A binder to this site on bacterial RNA 2',3'-cyclic phosphodiesterase faces a mixed surface. Arginines, lysines and histidines lie among aromatic side chains and exposed backbone, so covering the nonpolar patches also means finding partners for polar groups that lose their water.

The target sequence is: MNESLRLFFAIEVPEETRNEIARFGETLDRSWKPSRPGQLHITLAFMGAVPPEELEKVMKAGEEAASRLAGFSVSLSDTEVFPETGEPRVLYAQVDGGQPLFDLATNLRQQLASLADNKKVKPHLTLARNRGVRSARRVLRKFRGNWEVAEFVLFKSVLTSDGANHEALQRFKLSGTAG

The starting binder is a nanobody of 126 residues: QVQLQESGGGLVQAGGSLRLSCAASGRTSSIDYMGWYRQAPGKEREFVATINRGGGANYADSVKGRFTISRDNAKNTVYLQMNSLKPEDTAVYYCAAVDDDDPFYDGAGPDDYAYWGQGTQVTVSS

Predicted structure:
């Protein structure tokens, strides 16, 4: 079988922060489509076309990365839009996890360089997407989200007519020593 | 900016074949994943197939075994070979592409694509 898997590593968002984001989403005008609270993620590495026989390699990369880092704190900061000029497509919160967050994402992408997206590491949490209207407005908000990251997840993404569905395949507990 | 131009649509009898093409122009070095979506009258736009730069492909269940996506990176063109066509395949087929500079593409779904073509009509008669 030569069907490829759509896989990504991500940090999940705690329930309290998901609820804060859901309340924010309810305040957005109709030009924005809010992210579903249960699907909120901070992507570490995306691998859009993994041969099924390479799944074990992906899982081993997750285990290796998890063994090298201790848990760490992340926080959300100001909202921004992408692109910054012209018609915005994405409304997001910046994510600050310091060097550990950057190291985790970079480690996974380097281990899986033949499979993973080589885009610049830019930690973010997508809040909403433009429904395709020219009048979508910038929204400024500071979030209070702050939590400890003790694990990350390998998800399988399945595209459906209603959007993408994410299935957790494996969870990886950060078990390294604080440096 | 990237522009996407579909071609190859038309009228075909059930059981027949068509090959769609999507040529990208402009800042083509910013193109990463490309894909095909389709929209039948009165229905939501639905996923058909995607392909990355390296040729890794993914298909909707409804087209597996009948459609093949391929890519010519030198021509910045993606193709959709459609075999064993059914009346249910009748739709406008859209080409889409992910912007390589867009760090927000994370596999969330069809709303992640930055560029879309105008669409090409495929009609399959019984």
């Amino acid at each position: 079988m030569n069907e490829s898997l759509r896989l990504f590593f991500a940090i999940e968002v705690p329930e309290e922060t998901r609820n804060e984001i859901a309340r924010f989403g309810e305040t957005l005008d109709r030009s924005w489509k809010p992210s579903r609270p249960g699907q909120l993620h901070i992507t570490l590495a995306f691998m859009g076309a993994v041969p099924p026989e390479e799944l074990e390699k992906v899982m081993k990369a997750g285990e290796e990365a998890a063994s090298r880092l201790a848990g760490f704190s992340v926080s959300l900061s100001d909202t921004e839009v992408f692109p910054e000029t012209g018609e915005p497509r994405v409304l997001y919160a910046q994510v600050d996890g310091g060097q550990p967050l950057f190291d985790l994402a970079t480690n996974l992408r380097q281990q899986l360089a033949s499979l993973a997206d080589n885009k610049k590491v830019k930690p973010h949490l997508t809040l909403a997407r433009n429904r395709g209207v020219r009048s979508a407005r910038r929204v400024l908000r500071k979030f209070r989200g702050n939590w400890e990251v003790a694990e990350f997840v390998l998800f399988k993404s399945v595209l459906t007519s209603d959007g993408a569905n994410h299935e957790a395949l494996q969870r990886f507990k950060l078990s390294g020593t604080a440096g | 900016q990237v522009q996407l131009q579909e071609s190859g649509g038309g009228l075909v009898q059930a059981g027949g074949s068509l090959r769609l093409s999507c040529a990208a122009s402009g800042r083509t070095s910013s193109i990463d994943y490309m894909g095909w979506y389709r929209q039948a009258p009165g229905k939501e736009r639905e996923f058909v197939a995607t392909i990355n730069r390296g040729g890794g492909a993914n298909y909707a269940d409804s087209v597996k075994g009948r459609f093949t996506i391929s890519r010519d990176n030198a021509k910045n063109t993606v193709y959709l070979q459609m075999n064993s066509l059914k009346p249910e395949d009748t739709a406008v087929y859209y080409c889409a592409a992910v912007d390589d500079d867009d760090p927000f593409y994370d596999g969330a779904g069809p709303d992640d694509y930055a560029y879309w073509g105008q669409g090409t009509q495929v009609t399959v008669s019984s």

Numbering runs sequentially along each chain and follows no antibody scheme. Every structure and effect described here rests on computational prediction, not measurement.

Initially, the binder's CDR3 loop sets F104 among target F82, V90, Y92, K122 and H124, and its aspartates pair with target K33, R89 and R129. CDR1 meets target F46 and G48, while CDR2 lies along the target's N-terminal segment. Each step modifies the best design so far, called the reference.

## Step 1: Y33W, D100E and A108D

In the computational screen, Y33W in CDR1 with D100E and A108D in CDR3 is predicted to strengthen binding. The larger W33 gives up a hydrogen bond to the target G48 backbone but extends its packing from F46 and G48 to A49. Binder residue 100 still only grazes target K119, and residue 108 keeps its backbone bond to target A164. Binder Y105 gains a backbone bond to target K119. No single substitution can be credited, and all three enter the reference.

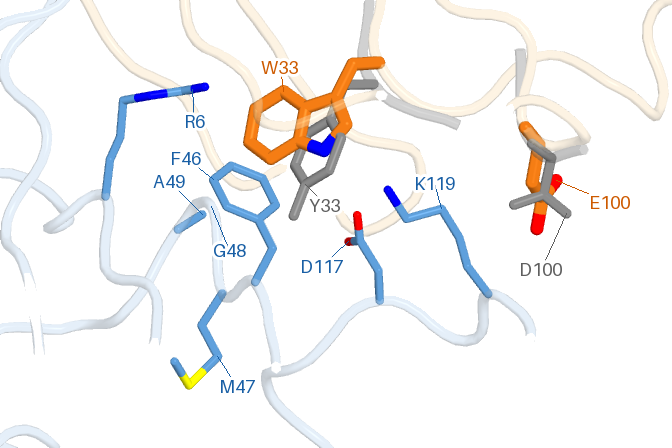
Y33W and D100E near target F46, G48, A49 and K119, with old side chains gray, new ones orange and target residues blue. Dashes in these pictures mark polar contacts in a single prediction; the description keeps to bonds found in a majority of the models.

## Step 2: N52V, P103E and F104Y

Note that N52V in CDR2 with P103E and F104Y in CDR3 is expected to weaken the complex greatly. In the reference, binder N52 hardly reaches the target, whereas P103 and F104 both rest against target F82 and K122. The variant cannot be placed reliably, so it is only an inference that added charge and polarity disrupt this packing. The reference stands.

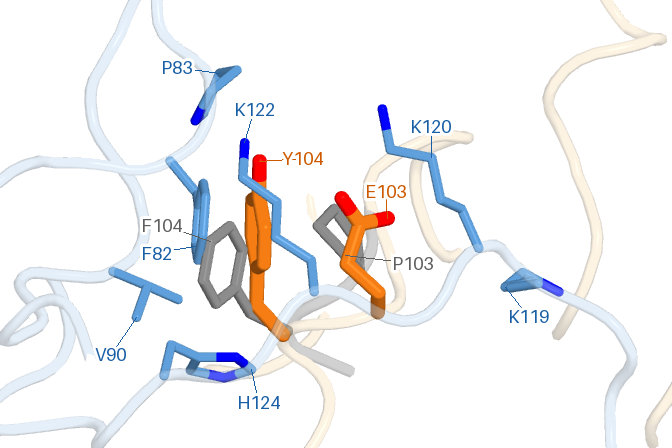
F104Y and P103E beside target F82, V90, K122 and H124.

## Step 3: G56Y

The modelled interaction of the CDR2 variant G56Y loses strength against the reference. Glycine only brushes target A49, while tyrosine lies against both S4 and A49. However, binder W33 loses contact with target F46, suggesting that the new packing costs more than it contributes. Glycine stays.

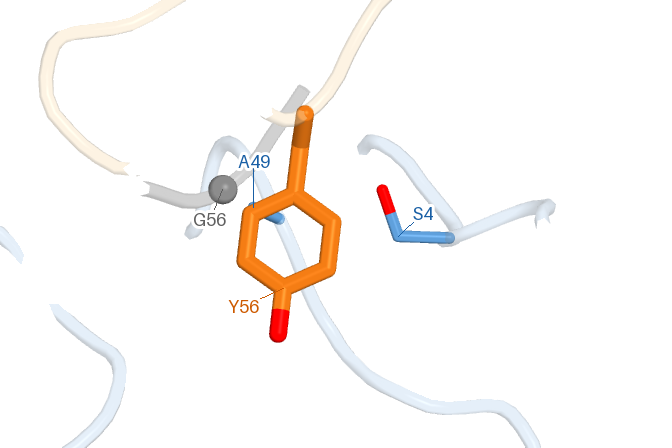
G56Y beside target S4 and A49.

## Step 4: W33Y, G56F and D108V

The screen predicts that W33Y, G56F and D108V, one in each CDR, weaken binding greatly. Y33 hydrogen-bonds to the target backbone at G48 and A49 but lacks tryptophan's contact with F46. F56 adds packing against target A49 and P51, and V108 retains the backbone bond to target A164. Losing the F46 contact echoes step 3, although the three effects cannot be separated. None is kept.

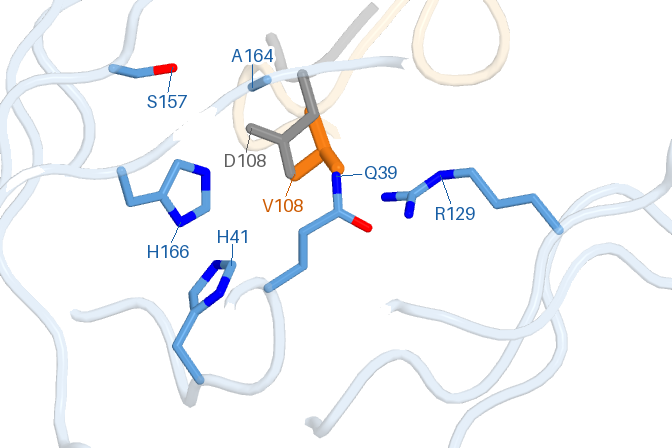
D108V near target H41, S157, A164 and H166.

## Step 5: F104G

F104G in CDR3 is expected to leave the complex much weaker. Glycine removes the ring that fits among target F82, V90, Y92, K122 and H124, and no dependable bound arrangement emerges. This single substitution suggests that the ring anchors the loop, though glycine's flexibility may add to the loss. F104 remains.

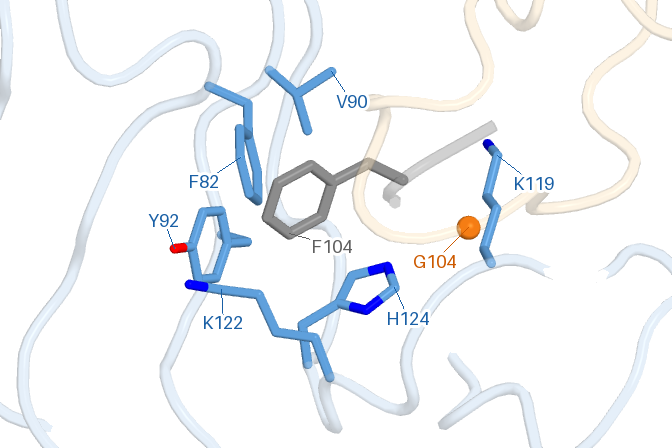
F104G among target F82, V90, Y92, K122 and H124.

## Step 6: N58E, F104T and G107Q

With N58E in CDR2 and F104T and G107Q in CDR3, the computed interaction loses much of its strength. In the reference, binder N58 touches target R6 and bonds to the G48 backbone, while binder G107 makes only glancing contacts. The variant's position is too uncertain to assign new ones. Loss of the F104 ring could suffice, given step 5, but the other changes may contribute. The set is discarded.

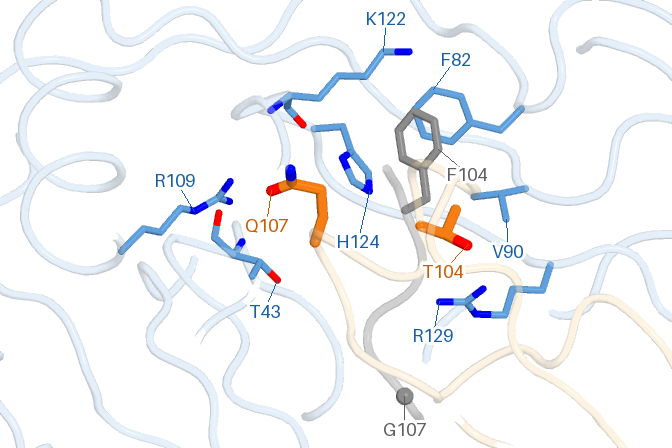
F104T and G107Q with target T43, F82, V90, H124 and R129.

## Step 7: D106E

In the screen, D106E in CDR3 is predicted to strengthen binding greatly. Aspartate hydrogen-bonds to target T43. Glutamate keeps that bond, adds one to target H41, lies against F46 and bonds through its backbone to R6. One extra methylene apparently lets the same charge reach more partners. The gain comes despite the loss of binder K64's salt bridge to target E3 and binder Y105's backbone bond to target K119. E106 joins the reference.

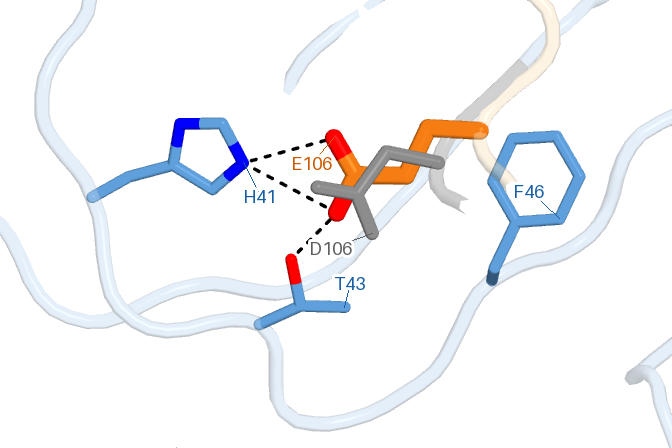
D106E beside target H41, T43 and F46.

## Step 8: F104L and G107P

Note that F104L with G107P, both in CDR3, is expected to weaken the complex severely. Leucine keeps contact with target V90 but trades F82, Y92, K122 and H124 for packing against T126 and R129. Proline preserves the backbone bond to target R6, while binder P103 leaves target K122. The loop appears to settle differently, whether from the missing aromatic ring or proline's rigidity. Neither change is kept.

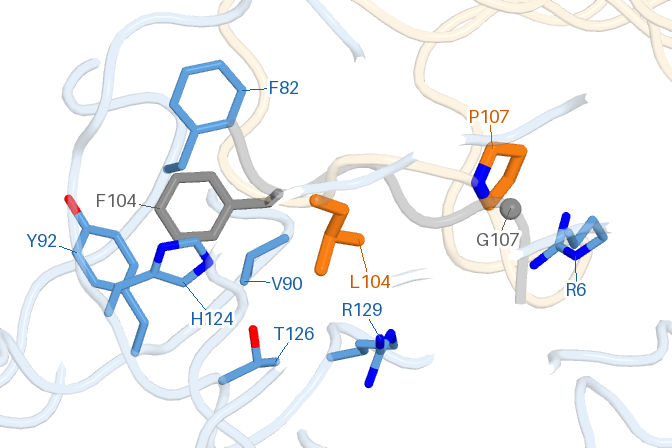
F104L and G107P with target R6, F82, V90, T126 and R129.

## Step 9: N58Q

The predicted interaction of the CDR2 variant N58Q falls far below that of the reference. Asparagine bonds to the target backbone at both S4 and G48, whereas glutamine keeps only the S4 bond, although both touch R6. Binder A57 and E106 also lose backbone bonds to target S4 and R6, respectively, and new contacts elsewhere do not compensate. Here an extra methylene probably misplaces a well-fitted amide. N58 stays.

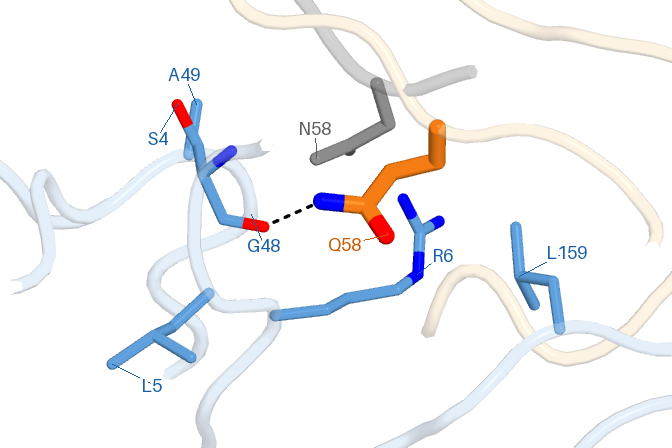
N58Q near target S4, R6 and G48.

## Step 10: D108A

The screen predicts that D108A, which restores the starting CDR3 residue, weakens binding. In the current reference, D108 hydrogen-bonds to target S157 and H166 and rests against A164. Alanine merely skims target L159, G163 and A164. The carboxylate therefore seems useful in this setting, and it is retained.

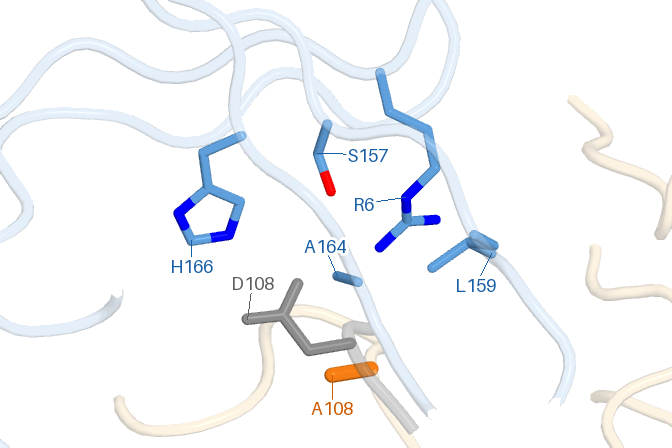
D108A near target S157, L159, A164 and H166.

## Step 11: G56M, N58L and D108E

G56M and N58L in CDR2 with D108E in CDR3 are expected to weaken the complex greatly. M56 gains packing against target A49, but L58, while still touching target R6, cannot make asparagine's side-chain hydrogen bonds. E108 bonds to target H41 in place of S157 and H166. Steps 9 and 10 make both polar losses plausible causes. The reference is unchanged.

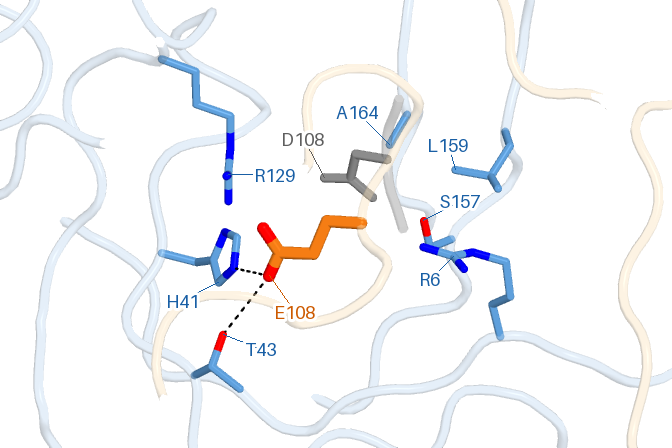
D108E with target H41, S157 and A164.

## Step 12: N52G and D102S

With N52G in CDR2 and D102S in CDR3, the modelled interaction is far weaker, and no trustworthy bound structure results. Binder N52 has little contact to lose, but D102 touches target F82, forms a salt bridge with R89 and bonds through its backbone to K119. Removing that charge is a likely cause, although glycine could also loosen CDR2. Both substitutions are dropped.

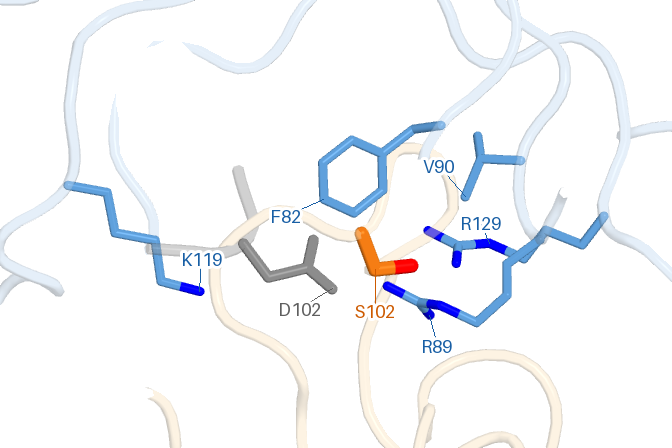
D102S, with the variant laid onto the earlier design's pose, near target F82, R89 and K119.

## Step 13: Y59S

In the screen, Y59S in CDR2 is predicted to leave binding about the same. Tyrosine leans on target N2, whereas serine makes no lasting contact. Packing so near the end of the target chain apparently contributes little. The reference keeps Y59.

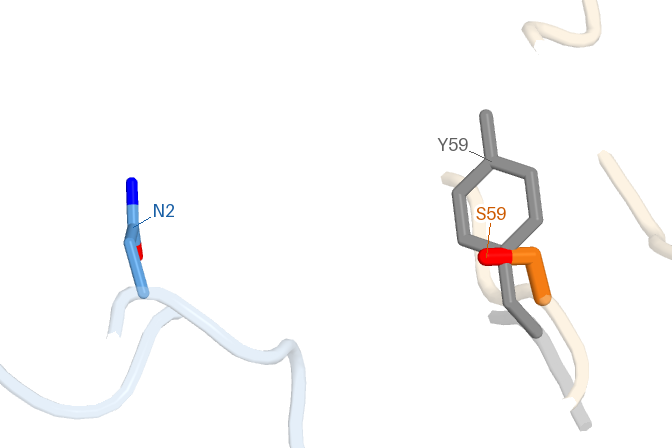
Y59S beside target N2.

## Step 14: G54R and A114P

Note that G54R in CDR2 with A114P in CDR3 is expected to strengthen the complex. Where glycine has no stable contact, the long arginine donates hydrogen bonds to the target backbone at S114 and L115. Binder P114 touches target R89 as alanine does, and may stiffen the loop. Binder D108 also gains a salt bridge with target R6. Both substitutions are carried forward, with their separate shares unknown.

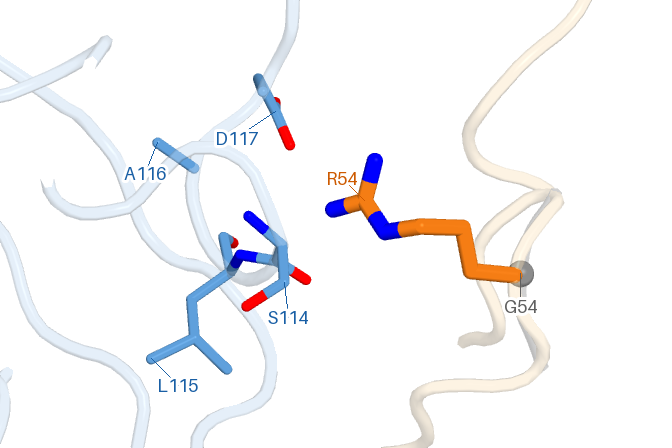
G54R beside target S114, L115, A116 and D117.

## Step 15: D102Y and F104W

The computed interaction of the CDR3 variant carrying D102Y and F104W loses strength against the reference. Y102 forfeits the salt bridge to target R89 and scarcely reaches K119. W104 keeps target F82 and V90 but exchanges Y92, K122 and H124 for P83 and R89. New backbone bonds from binder D111 and Y113 to target R89 may soften the loss. The pair is not adopted.

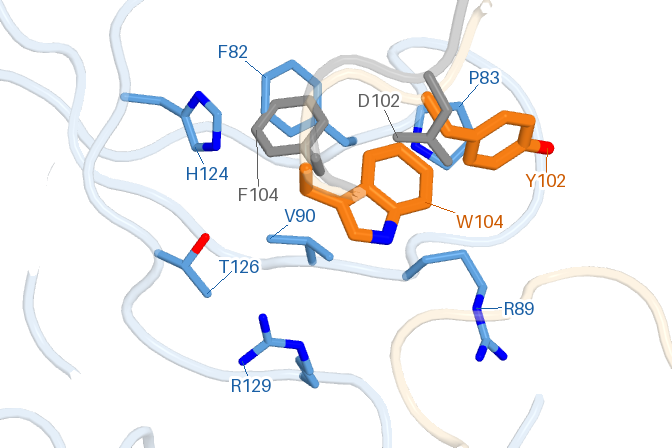
F104W and D102Y near target F82, P83, R89 and V90.

## Step 16: D112Y

The screen predicts that D112Y in CDR3 weakens binding greatly. Tyrosine lies against target R129 but cannot form aspartate's salt bridge with it. A bridge gained between binder D111 and target K33 does not compensate, suggesting that the location of a charge pair matters. D112 stays.

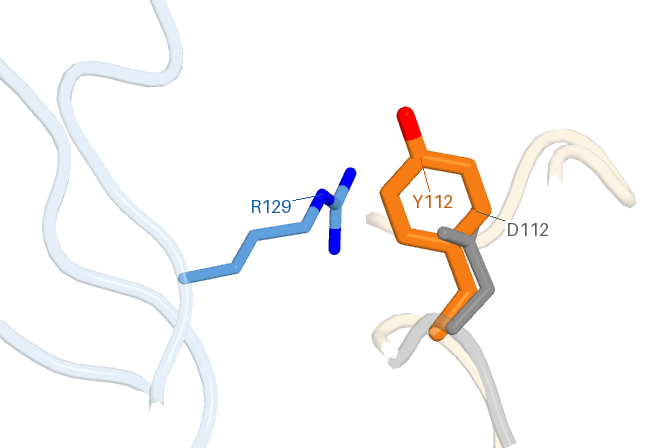
D112Y beside target R129.

## What the target wants from a binder

The best design is the reference from step 14, which carries Y33W, G54R, D100E, D106E, A108D and A114P. It is predicted to bind far more strongly than the starting nanobody, and its interface is modelled with confidence.

Its sequence is: QVQLQESGGGLVQAGGSLRLSCAASGRTSSIDWMGWYRQAPGKEREFVATINRRGGANYADSVKGRFTISRDNAKNTVYLQMNSLKPEDTAVYYCAAVDEDDPFYEGDGPDDYPYWGQGTQVTVSS

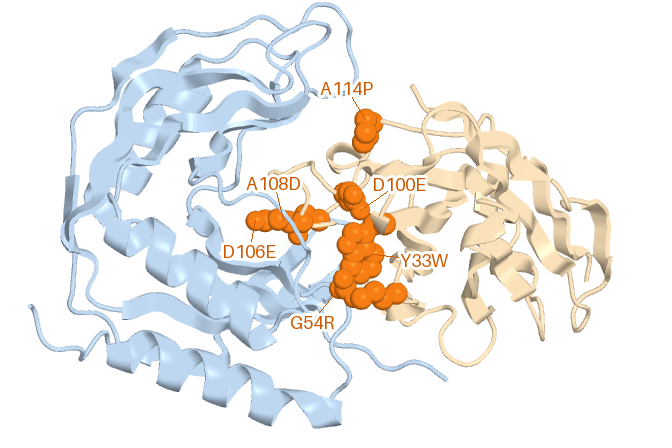
The final complex, with the target pale blue, the binder pale orange and side chains that differ from the start as orange spheres.

The predictions favor a CDR3 with an aromatic anchor among precisely placed acids. Phenylalanine at binder position 104 suits the target patch around F82, V90 and Y92. Every variant replacing it fares worse, although only glycine is tested alone. Glutamate at 106 reaches target H41 and T43, aspartate at 108 finds polar partners such as target R6, and aspartate at 112 pairs with target R129. Aspartate at 102, facing target R89, is supported only by combined substitutions.

Outside CDR3, the predictions favor the short amide of binder N58 against the target backbone. Binder W33 over target F46 and binder R54 near target S114 and L115 also appear useful, though neither is tested alone, while binder position 59 tolerates a small side chain. The models argue against removing the anchor ring, neutralizing the paired acids, lengthening N58 or adding bulk at binder position 56.